Minibinder variants against a ThiS family protein

The target was a ThiS family protein from Desulfocapsaceae.

Target sequence: MVKVSFRLSGTSAVPLSVDVPRRLDEVVHQCAIQAGVELGGYIAVRKGRVVTGETMVSGEDEIDVFPAISGG

Starting binder sequence: GEEKEDEEFIFKILEKLLIHYKIVKEGDEIYFVDKKTGKKIPASKVMKGLSERQRKIFLEFAEVMAKAFDEGEEEAALNFLKYMRKQFSQ

In silico complex, binder last:
């Protein structure tokens, strides 16, 4: 299962079954809805690397999502 | 504003720590390991004096950076830190 952790939000990691590779932005938005997280601008990290919304995620990927600070 | 001061403070601390230390996660514990000597300091000791909110922020960033070090990607951890720094300070 893919796991999305919404860092600095006080929520647990959100698991999602991803049978075929999906865009990171789609996965993150779906997990945010499931967890009731208000998703604004964000920075996604996989294995310590900043990744983009176009990144394909699948299998056992672990995504760490940080709020984009300051909108500003 | 003021709500982001804790994040900025913790970010600066981590940036300074990464000059001399790498971050290692062993089980549920995070350690800062001196790059030159191998001396190992538990994150709980490093966080002494931080508020509860500051400690939460510290551990959240440290866990993510530890993943980069676990992959042998010290440069990725430093790049993440630099990227986050720009988000706070321009």
């Amino acid at each position: 299962m893919v796991k999305v952790s919404f860092r600095l939000s006080g929520t647990s990691a959100v698991p999602l079954s991803v049978d075929v590779p999906r865009r990171l932005d789609e996965v993150v938005h779906q997990c945010a809805i499931q967890a009731g997280v208000e998703l604004g601008g964000y920075i996604a990290v996989r294995k310590g690397r900043v990744v983009t919304g176009e990144t394909m995620v699948s299998g056992e990927d672990e995504i760490d999502v940080f709020p984009a600070i300051s909108g500003g | 504003g003021e709500e982001k001061e804790d994040e900025e403070f913790i970010f600066k601390i981590l940036e300074k720590l990464l000059i001399h230390y790498k971050i290692v996660k062993e089980g549920d514990e995070i350690y800062f390991v001196d790059k030159k000597t191998g001396k190992k300091i538990p994150a709980s000791k490093v966080m002494k004096g931080l508020s509860e909110r500051q400690r939460k922020i510290f551990l959240e960033f440290a866990e993510v950076m530890a993943k980069a070090f676990d992959e042998g990607e010290e440069e990725a951890a430093l790049n993440f830190l630099k990227y986050m720094r720009k988000q706070f300070s321009q």

All structures and binding outcomes here were predicted from modelled interfaces, and none was measured.

1. S44R+V64T+Y83A: a worse binder, by prediction. The variant could not be placed reliably on the target, so only the old contacts were informative. The binder's Ser44, in helix 2, had made no lasting contact. Its Val64, in helix 3, had rested on the target's strand residues Val45, Asp64 and Phe66, and its Tyr83, in helix 4, on the target's Ile43. A hydroxyl in a largely nonpolar site and the loss of an aromatic ring were both plausible costs, but the swaps could not be separated. The starting binder remained the working design.

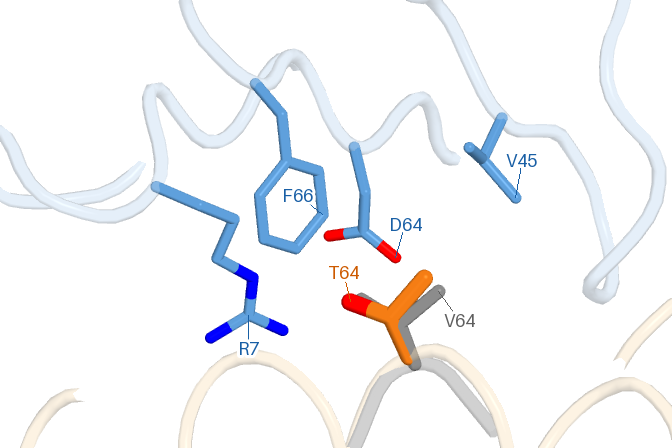
The V64T swap near target Arg7, Val45, Asp64 and Phe66, with the old side chain in gray, the new one in orange and target residues in blue. Only one of the repeated predictions is pictured each time, with dashes for its possible hydrogen bonds; a bond that most other predictions lack is treated as absent in the text.

2. Here E73W was examined. Predicted binding to the target was diminished by it. Glu73, in the binder's loop between helices 3 and 4, had formed a salt bridge with the target's loop residue Arg49. With tryptophan there, no dependable binding arrangement emerged. An indole can stack against arginine but cannot balance its charge, so losing the ion pair was a likely cause. Glu73 was kept.

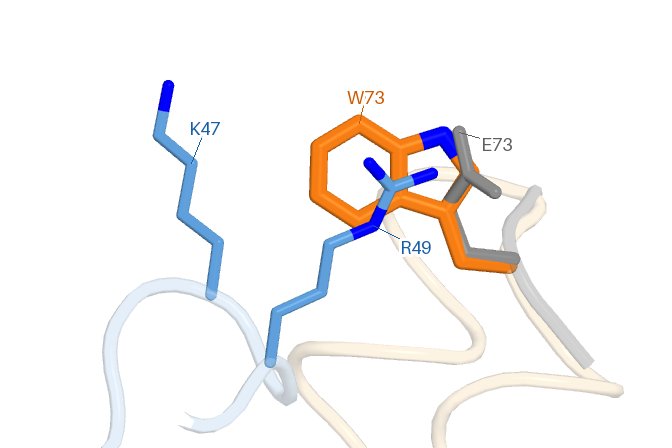
The E73W swap beside target Lys47 and Arg49.

3. After E7F, computed binding to the target improved. Glu7, in the binder's helix 1, had only grazed the target's loop residue Leu8, whereas Phe7 settled against it. In helix 4, the binder's Phe88 gained contact with target Leu8 and Phe66, and its Tyr83 with target Val50. A carboxylate offers little to a leucine side chain, and the ring probably helped close a hydrophobic cluster around it. E7F entered the working design.

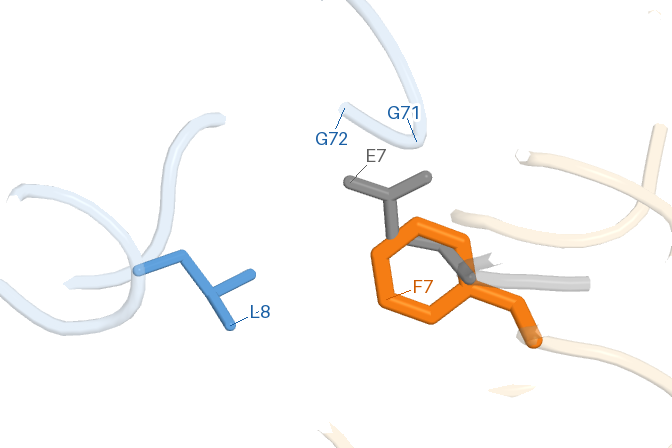
The E7F swap with target Leu8, Gly71 and Gly72.

4. Against the working design, F61T was predicted to lose heavily on binding. The binder's Phe61, in helix 3, had lain against the target's Phe66, which Thr61 scarcely reached. The binder's Phe88 also came away from target Leu8 and Phe66, and its Ala76 from target Arg49. New contacts, from binder Lys4 to target Ile69 and binder Ile57 to target Leu8, did not compensate. A small polar residue probably left a hollow where the two aromatic rings had met. The swap was dropped.

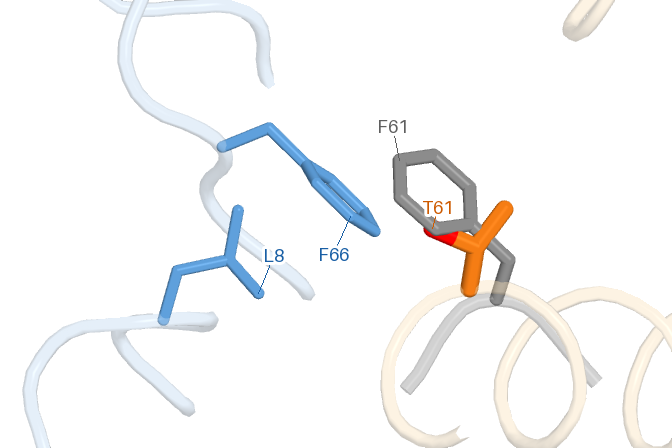
The F61T swap with target Leu8 and Phe66.

5. In silico, F7M lowered affinity for the target. Met7 in the binder's helix 1 still leaned on the target's Leu8, as Phe7 had, but the binder's Phe88 lost its contacts with target Leu8 and Phe66. This suggested that touching the leucine was only part of the job, and that a flat, rigid ring supported the surrounding cluster better than a flexible chain did. Phe7 stayed.

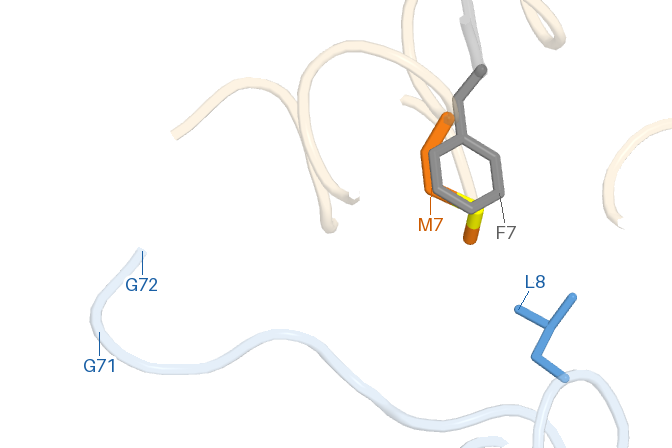
The F7M swap with target Leu8, Gly71 and Gly72.

6. A68E+E73W+Q87I: a much worse binder in the prediction. The modelled complex was too uncertain to show new contacts. Before the swaps, the binder's Ala68, in helix 3, had brushed the target's Lys47 and Gly48, its Glu73 had paired with target Arg49, and its Gln87, in helix 4, had lain along target Ile43. E73W had already fared poorly alone and probably contributed. A glutamate at 68 might also have crowded the target's loop, but neither that swap nor Q87I was isolated. None was carried forward.

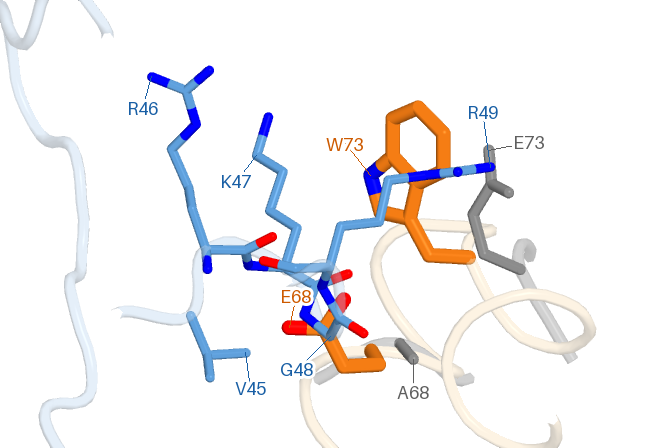
The A68E and E73W swaps, with the variant laid onto the earlier design's pose, near target Val45, Arg46, Lys47, Gly48 and Arg49.

7. The next swap was V64L. Modelled binding to the target was sharply diminished by it. The binder's Val64 had sat in the middle of the interface, among the target's Arg7, Val45, Asp64 and Phe66, and the leucine variant found no convincing fit. Leucine is also nonpolar, but it is longer and branches farther from the backbone. The likely reading was that this site had room for a compact side chain and that extra bulk held helix 3 off the target's strands. Val64 was retained.

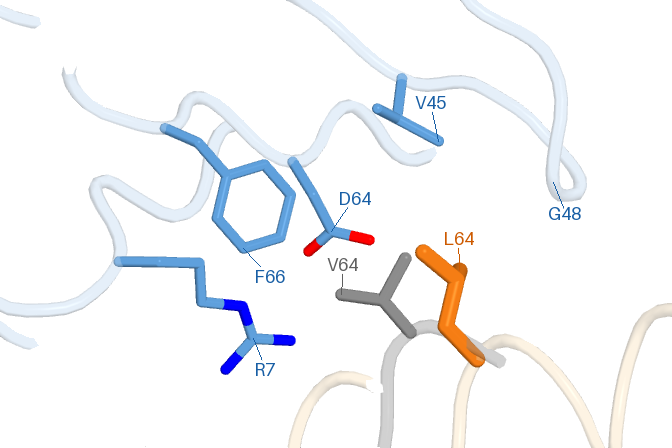
The V64L swap among target Arg7, Val45, Gly48, Asp64 and Phe66.

8. After E60D, predicted binding to the target improved. Asp60, in the binder's helix 3, did what Glu60 had done: it lay against the target's Arg7 and Leu8, formed a salt bridge with Arg7 and hydrogen-bonded to the Leu8 backbone. The gains appeared elsewhere, as the binder's Lys56 made a hydrogen bond to the backbone of target Ser9 and its Lys67 met target Lys47. Keeping the charge on a side chain one carbon shorter may have let the helix sit more snugly against the target's loop. E60D joined E7F in the working design.

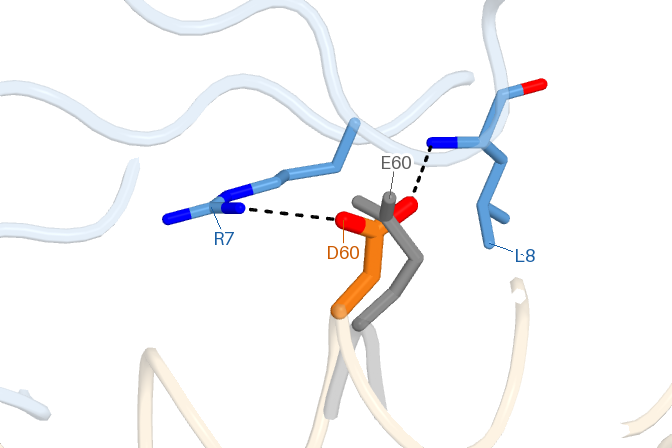
The E60D swap beside target Arg7 and Leu8.

9. Compared with the working design, I57L was expected to lose on binding. Both isoleucine and leucine at this position in the binder's helix 3 made only glancing contact with the target's Leu8. However, the binder's Lys56 and Phe61 each lost contact with that residue. Since the swap changed shape without changing size or polarity, Ile57 may have mattered mainly by positioning its neighbours. It was left in place.

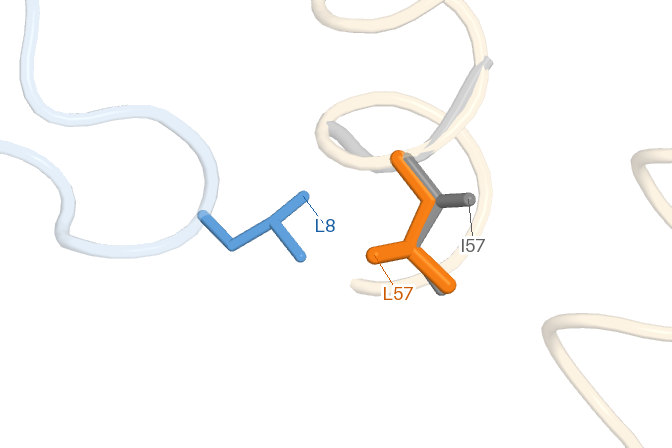
The I57L swap near target Leu8.

10. In silico, D60W+F61L+F88Y greatly lowered affinity for the target. No trustworthy placement was obtained. The binder's Asp60 had supplied the salt bridge to target Arg7 and the hydrogen bond to the Leu8 backbone, and its Phe61 had covered target Leu8 and Phe66. Its Phe88, in helix 4, had contacted target Leu8, Phe66, Pro67 and Ile69. The variant replaced a small acid with a bulky ring, removed a neighbouring aromatic and added a hydroxyl all at once, so no single swap could be blamed. The working design was unchanged.

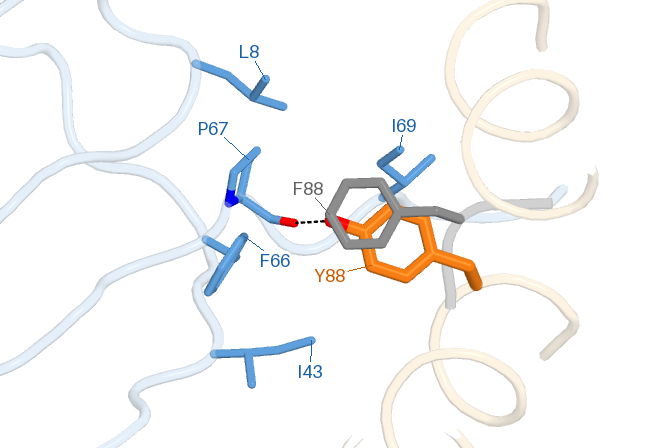
The F88Y swap among target Leu8, Ile43, Phe66, Pro67 and Ile69.

11. E63Y: a far weaker predicted binder. Glu63, in the binder's helix 3, had formed a salt bridge with the target's Arg7, while Tyr63 hardly met it. Asp60 was still present but apparently did not suffice. The binder's own Lys67 had lain close to that arginine from the start, so Glu63 may also have offset the repulsion between their positive charges. The swap was discarded.

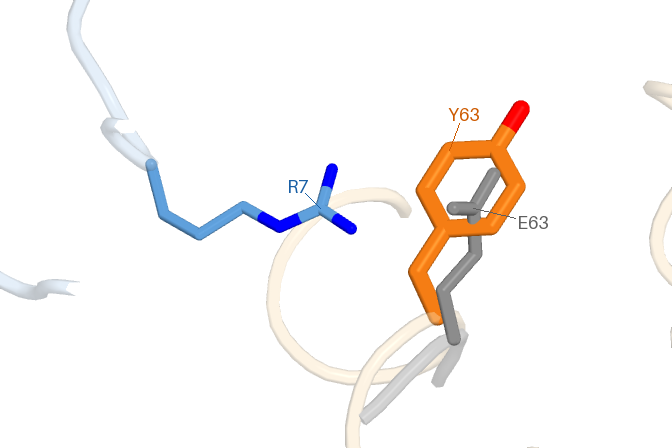
The E63Y swap beside target Arg7.

12. This variant carried E71Q. Computed binding to the target was reduced by it. Gln71, late in the binder's helix 3, rested against the target's Lys47 just as Glu71 had. Elsewhere, the binder's Lys56 lost its hydrogen bond to the target's Ser9 backbone, and its Lys67 lost contact with target Lys47. Glu71 had not formed a salt bridge, and the local contacts did not explain the decline. Glu71 was kept.

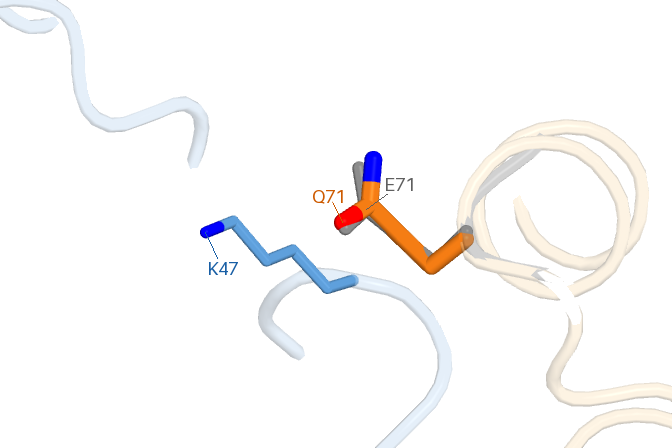
The E71Q swap beside target Lys47.

13. After E3V+R53F+F88Y, modelled binding to the target improved. Binder positions 3, in helix 1, and 53, in helix 3, had no consistent target contact before or after. Tyr88 kept the contacts that Phe88 had made with the target's Leu8 and Ile69, gave up the close fit against Phe66 and Pro67, and formed a hydrogen bond to the Pro67 backbone. Tyrosine can suit such an edge, where nonpolar side chains border exposed backbone. That bond was a plausible source of the gain, but the other swaps could have acted through the binder's fold or charge, and F88Y was never tested alone. All three entered the working design.

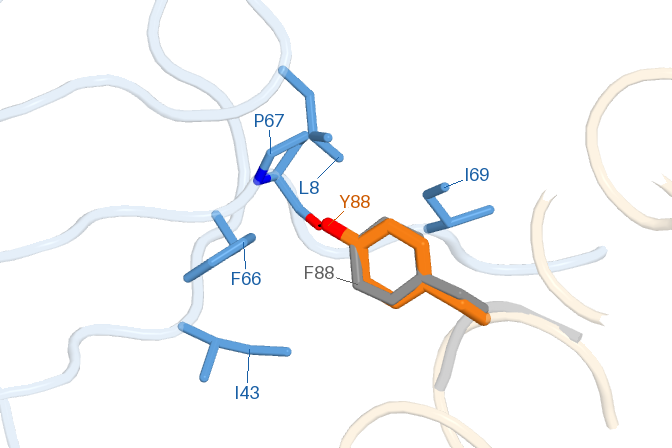
The F88Y swap with target Leu8, Ile43, Phe66, Pro67 and Ile69.

14. Against the working design, E71A was predicted to roughly tie on binding. The binder's Ala71 still touched the target's Lys47. Contacts from binder Phe61 to target Leu8 and from binder Lys67 to target Lys47 lapsed without evident cost. Neither the charge nor the length of Glu71 seemed necessary, which argued against lost charge as the explanation for E71Q. The swap was not adopted.

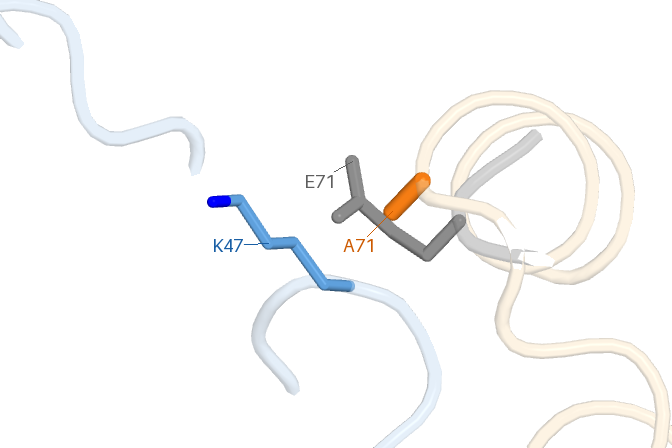
The E71A swap beside target Lys47.

15. In silico, F61T, now made in the updated working design, again lowered affinity for the target by a wide margin. The binder's Phe61 had contacted both Leu8 and Phe66 of the target, whereas Thr61 only skimmed Phe66. The binder's Tyr88 left target Leu8, its Lys67 left target Lys47, and its Lys56 lost the bond to the target's Ser9 backbone. A large loss in both backgrounds suggested that this ring anchored the interface. Phe61 stayed.

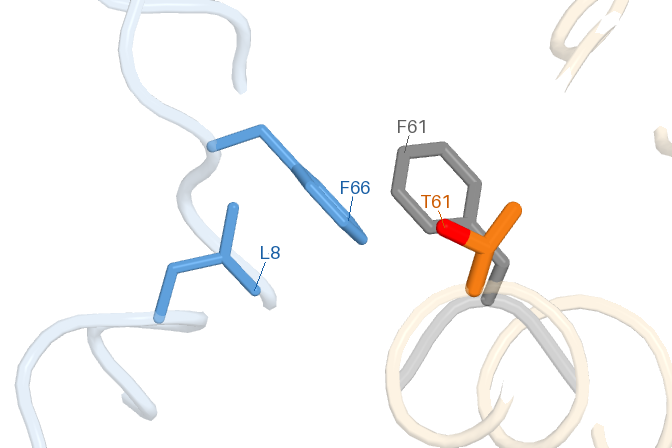
The F61T swap in the updated design, with target Leu8 and Phe66.

16. E71S: essentially no change in predicted binding. The binder's Ser71 remained against the target's Lys47, while its Lys67 slipped away from that residue. Because the same Lys67 contact disappeared with glutamine, alanine and serine alike, its loss could not by itself account for the poorer glutamine result. Position 71 appeared to tolerate small neutral residues without gaining from them, and Glu71 was retained.

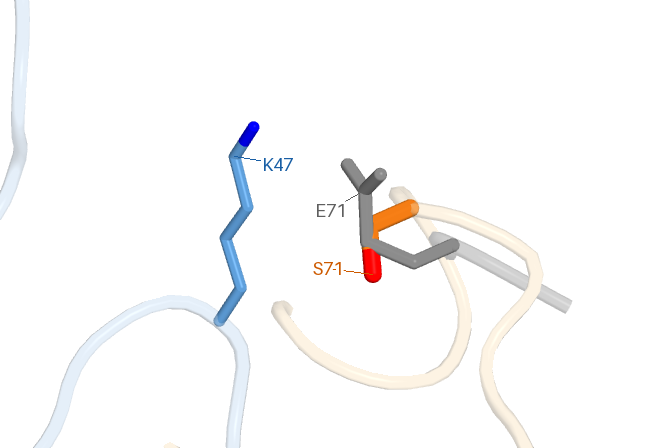
The E71S swap beside target Lys47.

The best design overall was variant 13, carrying E3V+E7F+R53F+E60D+F88Y relative to the start. It was predicted to bind far better than the starting binder, and its interface was modelled with confidence.

Final binder sequence: GEVKEDFEFIFKILEKLLIHYKIVKEGDEIYFVDKKTGKKIPASKVMKGLSEFQRKIFLDFAEVMAKAFDEGEEEAALNFLKYMRKQYSQ

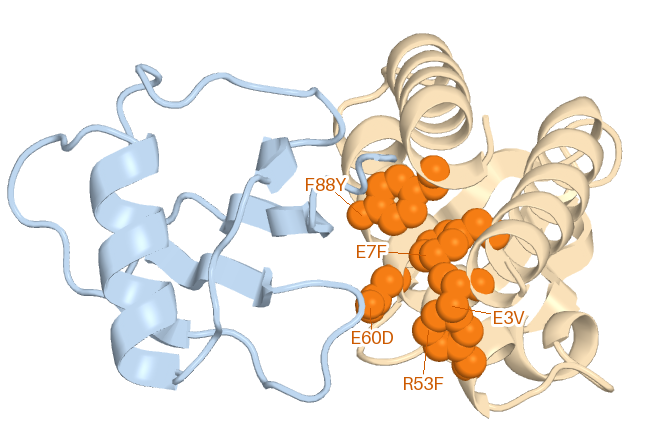
The whole final complex, with the target in pale blue, the binder in pale orange and the side chains that differ from the start as orange spheres.

For this target, the predictions favored a closely fitted hydrophobic core flanked by charge pairs. Around the target's Leu8 and Phe66, they favored phenylalanine at binder positions 7 and 61, compact valine at 64 and isoleucine in support at 57. The binder's Phe80, Tyr83, Met84 and Gln87 covered the adjoining target surface of Ile43, Val45, Val50 and Phe66, though none was varied alone. Tyrosine at binder position 88 reached the target's Pro67 backbone, but was favored only as part of a combined change.

At the edges, the predictions favored acids facing the target's arginines: binder Asp60 and Glu63 at Arg7, and binder Glu73 at Arg49. The binder's Lys67 paired with target Glu62 and Asp64, and its Lys56 bonded to the target's Ser9 backbone, although neither lysine was swapped. Binder position 71 accepted glutamate, alanine or serine, while glutamine fared worse. The predictions argued against trading the arginine-facing acids for aromatics, putting methionine at 7 or leucine at 57, and above all against threonine at 61, tyrosine at 63 and the extra bulk of leucine at 64.